The target is the 10 kDa chaperonin.

Target sequence: MKLEALFNAIIVKPIEAEEQQHGNIIVPDMGNDKNQTGEVISVGPGQSTITGEFIKTISKVGDVVVLPTQGFTKLPYEGEEYWVGPENQVLAKINK

Starting minibinder sequence: SRLTLSPEQYQRVFNALMVLIILVVNARDLSPEARAEARERFREQYRERLPQYSAEDIREVARQLFEQLRRNYPDRAEPADEAERFIEAVLDGQ

Co-folded model of the target and the binder:
Amino acid sequence: MKLEALFNAIIVKPIEAEEQQHGNIIVPDMGNDKNQTGEVISVGPGQSTITGEFIKTISKVGDVVVLPTQGFTKLPYEGEEYWVGPENQVLAKINK
Amino acid sequence: SRLTLSPEQYQRVFNALMVLIILVVNARDLSPEARAEARERFREQYRERLPQYSAEDIREVARQLFEQLRRNYPDRAEPADEAERFIEAVLDGQ
Repeated sequence: MKLEALFNAIIVKPIEAEEQQHGNIIVPDMGNDKNQTGEVISVGPGQSTITGEFIKTISKVGDVVVLPTQGFTKLPYEGEEYWVGPENQVLAKINK
Repeated sequence: SRLTLSPEQYQRVFNALMVLIILVVNARDLSPEARAEARERFREQYRERLPQYSAEDIREVARQLFEQLRRNYPDRAEPADEAERFIEAVLDGQ
């Protein structure tokens, strides 16, 4: 994989909204903003704190996460669109 | 000191610069048009996320970020230099 996260970042491939919904649950309209679900495809190794301590990332490639409506940034790459942001801003991890 | 930022503000600035550096670095091997688009996204995000912070504080956080990048990822020094020059230009009003 050529797309790389650095520091404490993760890169997430969005899952389409209809794929995230189960059954006939209707998400209320909150403008154009919906929390998005995606699969983590790249994980940065970690970040040194201001005091020099290294904090390793805990996310794993393959994790399915719920993203906030703001705080992650679109990253276009090779005709696809990804989201990049710090791992600690993920709202939830979906376990099997 | 050089920074007036709290640790929480420091981390917010660090995270915003980090995301934008990732955009610039990953666009490096793409067409000139894709690279220009990534740089414009950086300017948008800078204006949106960082306007409440002084340029002096942002420069210092960027300096510390690039120091970590070069120290911990020595094989990425050239993309780091390129990204640092771009960020400095943006802070200078480019």

All structures and outcomes here are computed predictions, and none has been tested experimentally.

## Trial 1

The binder receives V19->I, Q45->E and Q52->E. V19 in helix 1 rests against target T73, Q45 in helix 2 grazes the same residue, and loop residue Q52 has no lasting contact.

Predicted binding is improved, and this design becomes the baseline. I19 reaches target G85 as well as T73, while neither glutamate holds a contact. The extra methyl group may fill space at the interface, though its effect cannot be separated from the charge changes.

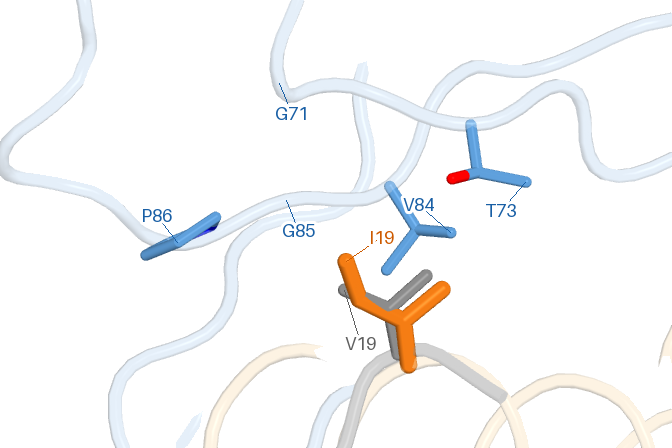
V19->I near target T73 and G85, with the old side chain in gray, the new one in orange and target residues in blue. Here and below, any dashes link polar atoms that lie close in one sampled model; a bond that most other predictions lack is treated as absent in the text.

## Trial 2

The substitutions are E8->A, I22->V and L30->E. In helix 1, E8 is off the interface and I22 touches target L6 and V84. Loop residue L30 lies against target Y77.

The variant comes out far ahead in the prediction, and all three are carried forward. V22 keeps both partners, and E30 keeps Y77 while hydrogen bonding to the backbone of target E78. Binder Y10, N15 and I21 gain contacts with target T49, N8 and F7, respectively. The smaller valine may let helix 1 settle better, but E30 could also contribute.

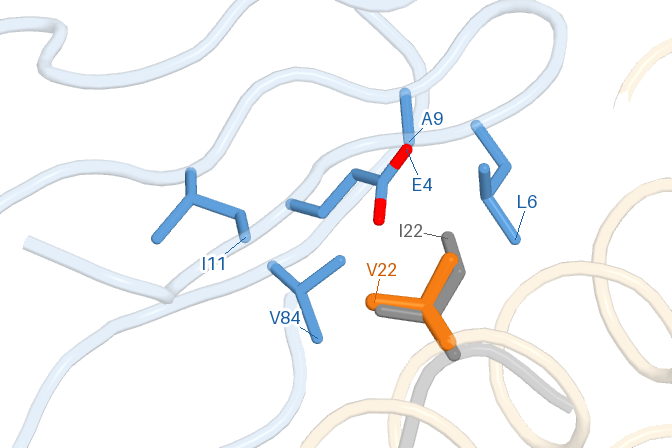
I22->V beside target L6 and V84.

## Trial 3

I21->Y changes a helix 1 residue that touches target F7. R49->W replaces a helix 2 arginine that hydrogen bonds to the backbone of target G71.

The pair is expected to hurt badly, so the baseline stays. The binder can no longer be placed reliably on the target. Either bulky ring might crowd the interface.

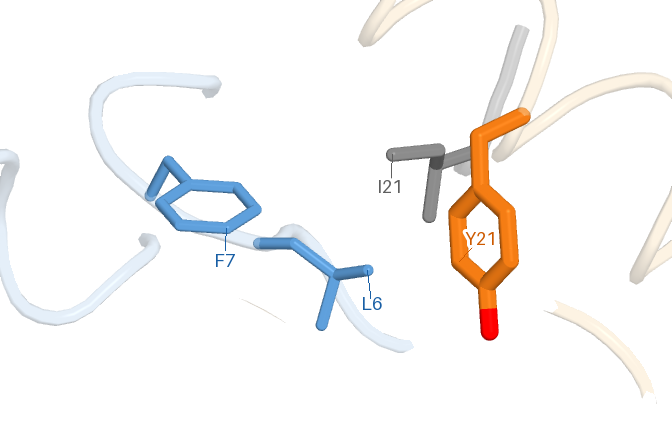
I21->Y beside target L6 and F7.

## Trial 4

P79->Q and I87->L both lie in binder helix 4, where neither original residue engages the target.

Together they are predicted to stabilize the complex, and they join the baseline. Both remain off the interface. Elsewhere, binder R28 gains a salt bridge to target E4, while contacts with target T49, E78 and T73 are lost. An indirect effect on the binder's fold is possible, but the contacts do not clearly explain the gain.

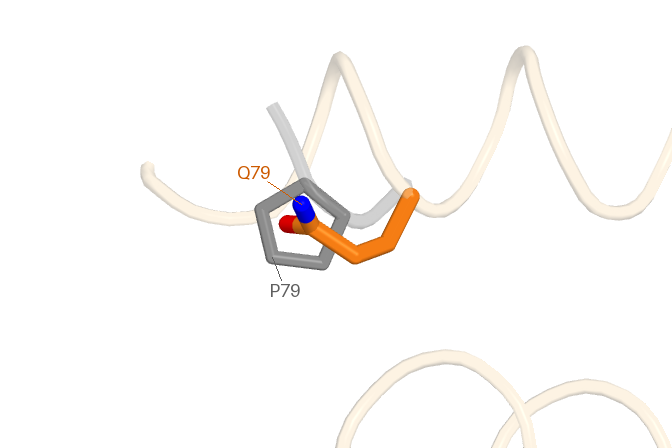
P79->Q, with no target residue near enough to be drawn.

## Trial 5

This trial combines E37->A, L65->M and Y73->F. E37 in helix 2 brushes target P76, L65 in helix 3 meets target F7, and loop residue Y73 touches target L6.

Predicted binding is essentially unchanged, and the baseline is retained. A37 makes no contact, M65 still meets F7, and F73 touches target P45 as well as L6. The two conservative swaps probably preserve the existing hydrophobic packing.

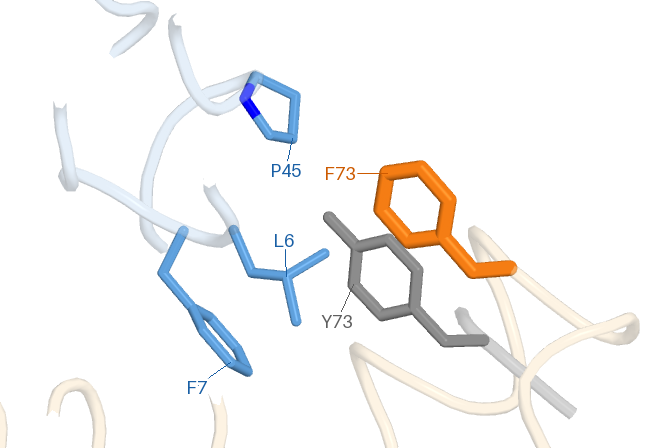
Y73->F near target L6, F7 and P45.

## Trial 6

Q11->R replaces a helix 1 glutamine that hydrogen bonds to target Q47. It comes with Q64->A, at a helix 3 position with no regular target partner.

Predicted binding is sharply reduced, and neither is kept. Neither new residue holds the target, and binder N15 and I21 lose their contacts with target N8 and F7. Arginine may be too long to reproduce the glutamine's hydrogen bond.

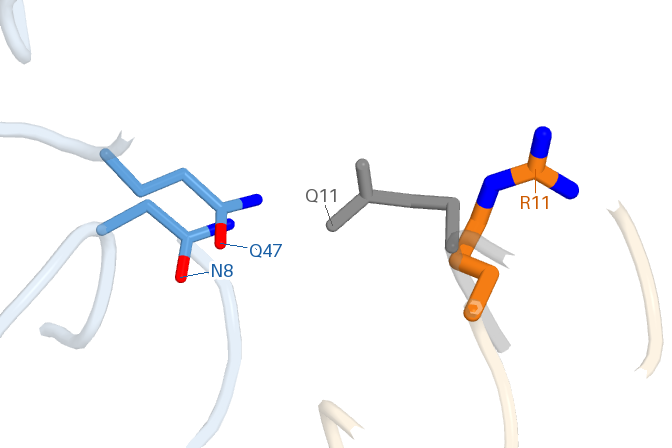
Q11->R near target N8 and Q47.

## Trial 7

The substitutions are M18->Q, N26->V and R76->S. In helix 1, M18 nestles among target F7, A9 and P86, while N26 touches target L3 and hydrogen bonds to the backbone of target E4. Loop residue R76 forms a salt bridge with E4.

This design falls far behind in the prediction and is dropped. No dependable binding arrangement emerges. Plausible causes are a polar amide in a hydrophobic patch and the removal of two polar links to E4.

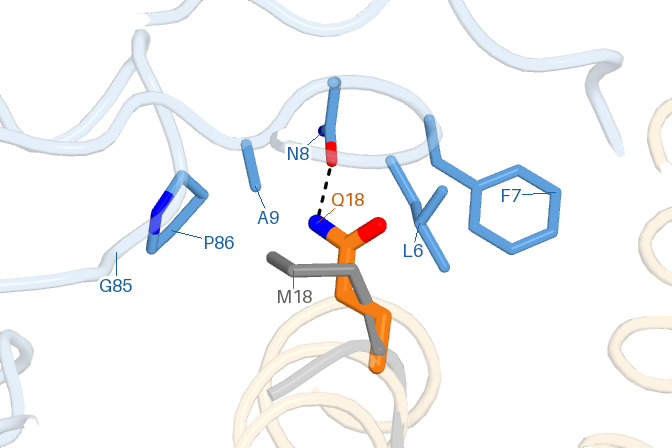
M18->Q among target F7, A9 and P86.

## Trial 8

L3->H, M18->E and L65->K are made together. The binder's loop residue L3 grazes target I50, while M18 and L65 both lie against target F7.

The set is predicted to destabilize the complex greatly and is discarded. H3 has no partner. E18 hydrogen bonds to the backbone of target N8 and A9, and K65 to target Q47, but binder Q11 and N15 lose their hydrogen bonds. Both new charges still touch F7, and shielding them from water probably costs more than their bonds return.

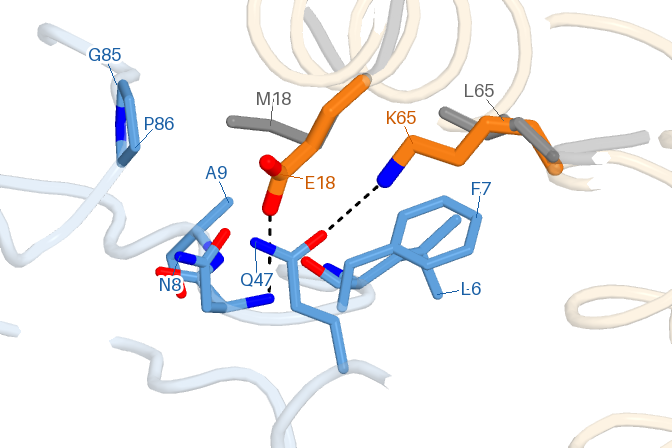
M18->E and L65->K around target F7, N8, A9 and Q47.

## Trial 9

The binder receives F14->N, R28->V and R49->L. In helix 1, F14 rests against target F7 and Q47, and R28 pairs with target E4. R49 now only skims target G71.

These changes are expected to hurt considerably, leaving the baseline in place. N14 hydrogen bonds to Q47 but leaves F7, and binder Q11 loses its own bond to Q47. V28 and L49 make no contact. Losing the aromatic packing and the salt bridge likely outweighs the new bond.

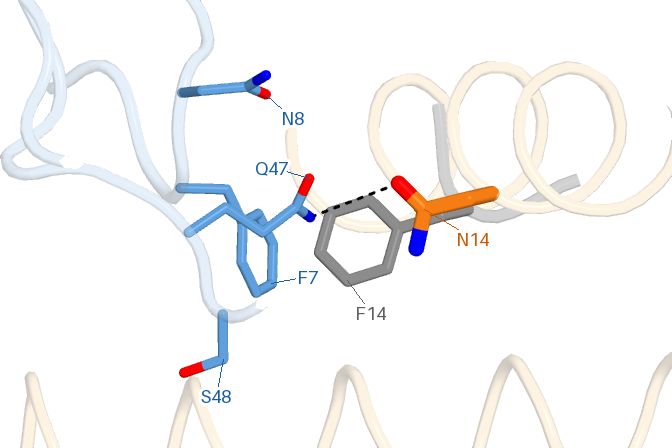
F14->N beside target F7 and Q47.

## Trial 10

This trial makes V22->R, E45->S and Q68->N. V22 sits against target L6 and V84, E45 lightly contacts target T73, and Q68 in helix 3 touches target F7.

Predicted binding is greatly reduced, and the variant is set aside. Its position on the target is uncertain. A long, charged arginine at a hydrophobic site that accepts valine or isoleucine is the likeliest cause, although it is not tested alone.

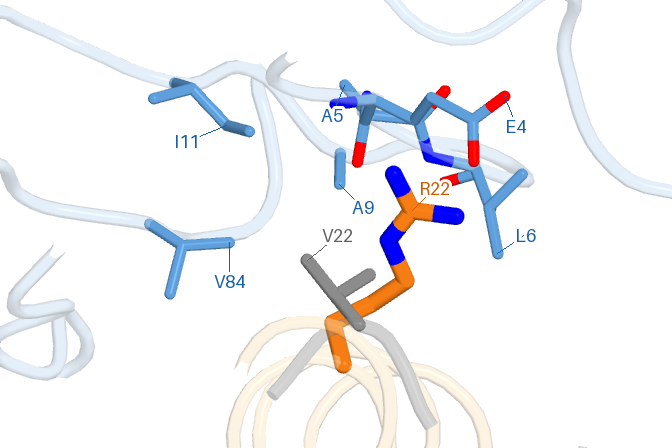
V22->R near target L6 and V84, with the variant superimposed on the baseline's pose.

## Trial 11

Q11->S, R28->K and R49->V each shorten a binder side chain. The originals provide the hydrogen bond to target Q47, a salt bridge to target E4 and a marginal contact with target G71, respectively.

The prediction puts this variant far behind, so the baseline holds. None of the new residues keeps a target contact. Serine is probably too short to reach Q47, and lysine's charge alone seems insufficient to hold E4 from this position.

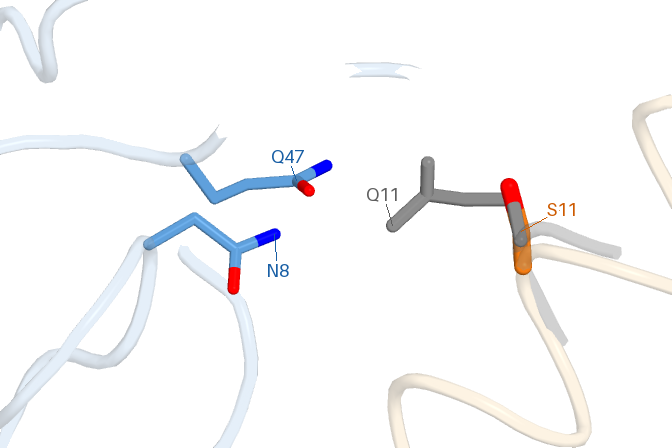
Q11->S near target N8 and Q47.

## Trial 12

Y10->Q and L23->M alter helix 1, where Y10 leans on target I50 and L23 on target L75.

The pair is predicted to destabilize the complex strongly and is not adopted. Q10 still touches I50, and M23 reaches target T73 as well as L75. However, binder I21 leaves target F7 and R28 loses its salt bridge. The local contacts explain little, though glutamine may cover I50 less well than a ring does.

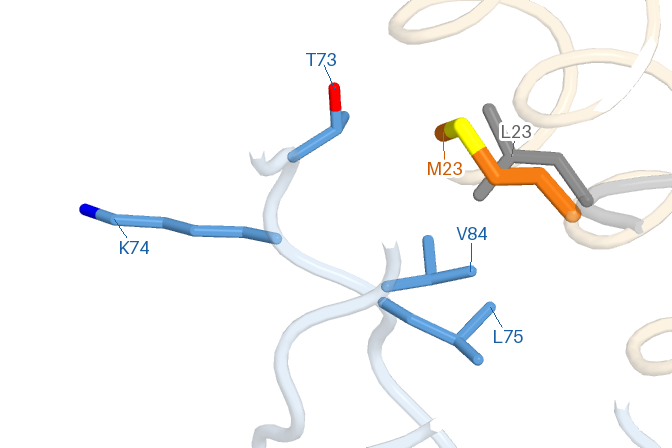
L23->M beside target T73 and L75.

## Trial 13

The substitutions are I19->N, Q64->Y and R76->F. I19 touches target T73, Q64 has no stable partner, and R76 pairs with target E4.

The combination comes out far behind in the prediction and is rejected. N19 hydrogen bonds to T73 and the backbone of target G71, Y64 meets target I50, and F76 lies against target E4 and L6. These additions apparently cannot make up for the lost salt bridge and the hydrophobic side chain at 19.

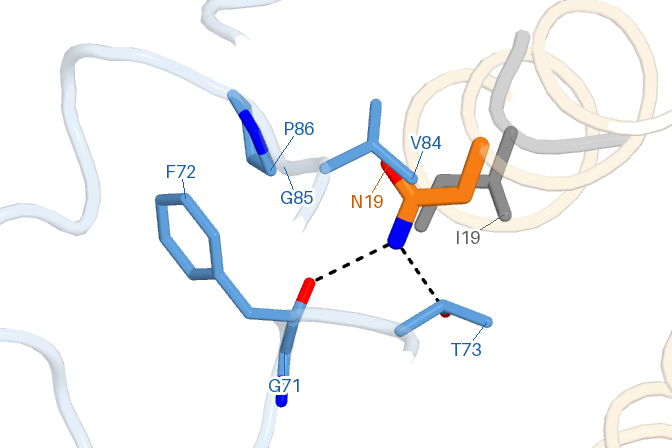
I19->N near target G71 and T73.

## Trial 14

V25->M changes a helix 1 residue touching target L6, and R76->M replaces the loop arginine paired with target E4.

A large reduction in binding is predicted, and the baseline stays. Both methionines touch L6, but the salt bridge from position 76 is gone, as is binder N26's hydrogen bond to E4. Binder I21 and V22 also lose contacts. Crowding around L6 may compound the weaker hold on E4.

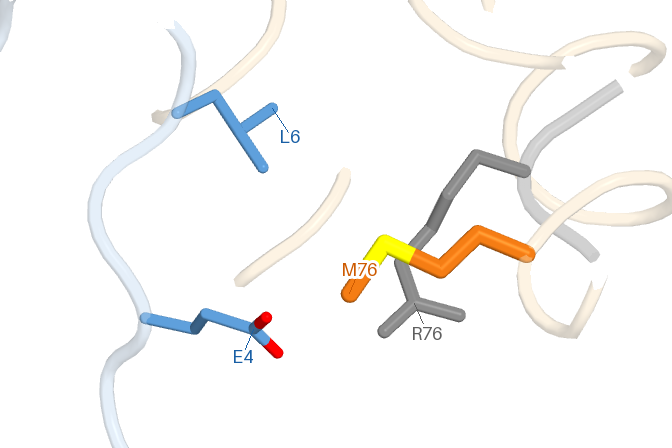
R76->M beside target E4 and L6.

## Trial 15

F14->Q, N15->H and R28->M all fall in helix 1. F14 contacts target F7 and Q47, N15 hydrogen bonds to target N8 and touches target P86, and R28 pairs with target E4.

The set is expected to hurt severely and is not carried forward. Q14 bonds to Q47 but gives up F7, H15 trades N8 for target Q89, and M28 has no partner. As in trial 9, new hydrogen bonds seem a poor exchange for the ring and the salt bridge.

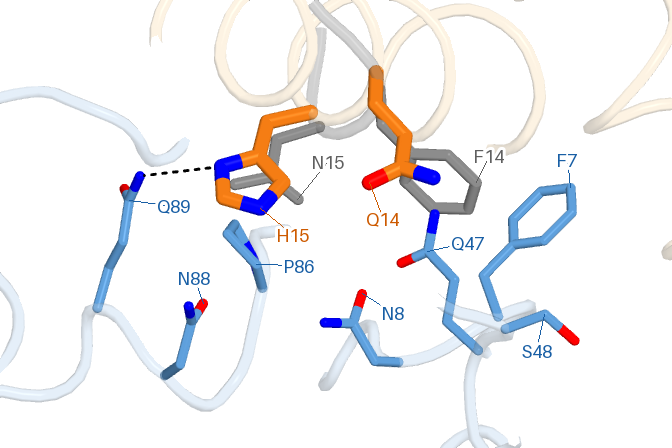
F14->Q and N15->H near target F7, N8, Q47, P86 and Q89.

## Trial 16

Y10->L replaces the binder ring that touches target I50, and R76->K changes the loop residue paired with target E4.

Predicted binding is much reduced, and the baseline is kept. K76 preserves the salt bridge, but L10 loses I50, and binder Q11, F14 and N15 lose contacts with target Q47, F7 and N8, respectively. This suggests that the start of helix 1 loosens without tyrosine, although lysine may share the blame.

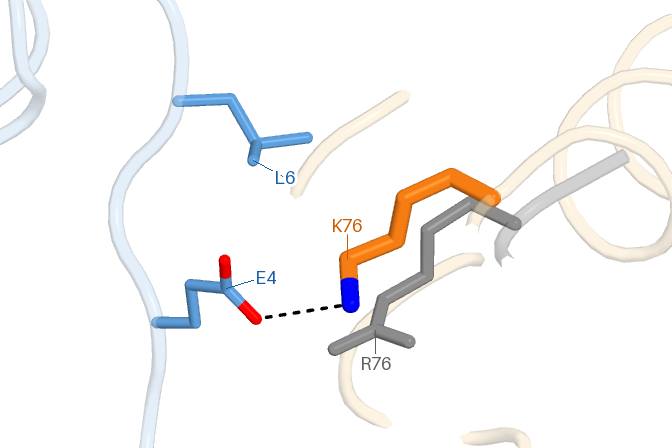
R76->K beside target E4 and L6.

## What the predictions favor

The best design is the baseline from trial 4, which comes out far ahead of the start in the prediction. It carries E8->A, V19->I, I22->V, L30->E, Q45->E, Q52->E, P79->Q and I87->L.

Final sequence: SRLTLSPAQYQRVFNALMILIVLVVNARDESPEARAEARERFREEYRERLPEYSAEDIREVARQLFEQLRRNYPDRAEQADEAERFLEAVLDGQ

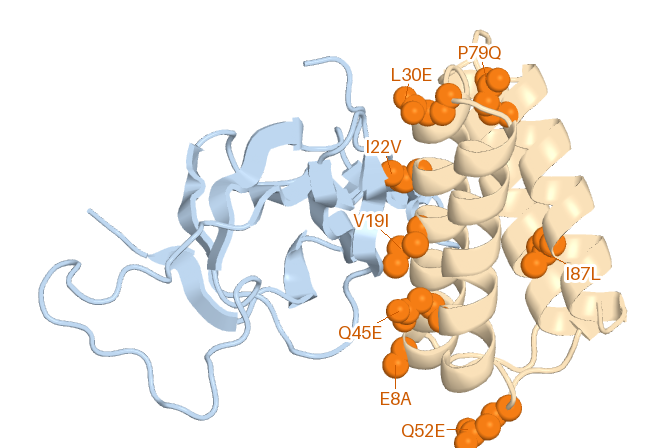
The final complex, with the target in pale blue, the binder in pale orange and side chains that differ from the start as orange spheres.

Because substitutions come in groups, preferences at single positions are inferences. The predictions favor a hydrophobic face on helix 1, with F14, M18 and I21 around target F7, supported by leucine or methionine at 65. They favor valines at 22 and 25 against target L6, isoleucine at 19 against target T73, leucine at 23 against target L75, and tyrosine at 10 against target I50. Either tyrosine or phenylalanine suits position 73.

Around this face, they favor polar side chains with suitable reach: Q11 for target Q47, N15 for target N8, and N26, R28 and R76 for target E4. They disfavor charged or polar replacements in the hydrophobic face, extra bulk at 21, 22 or 25, and loss of the links to E4, even when new hydrogen bonds form elsewhere.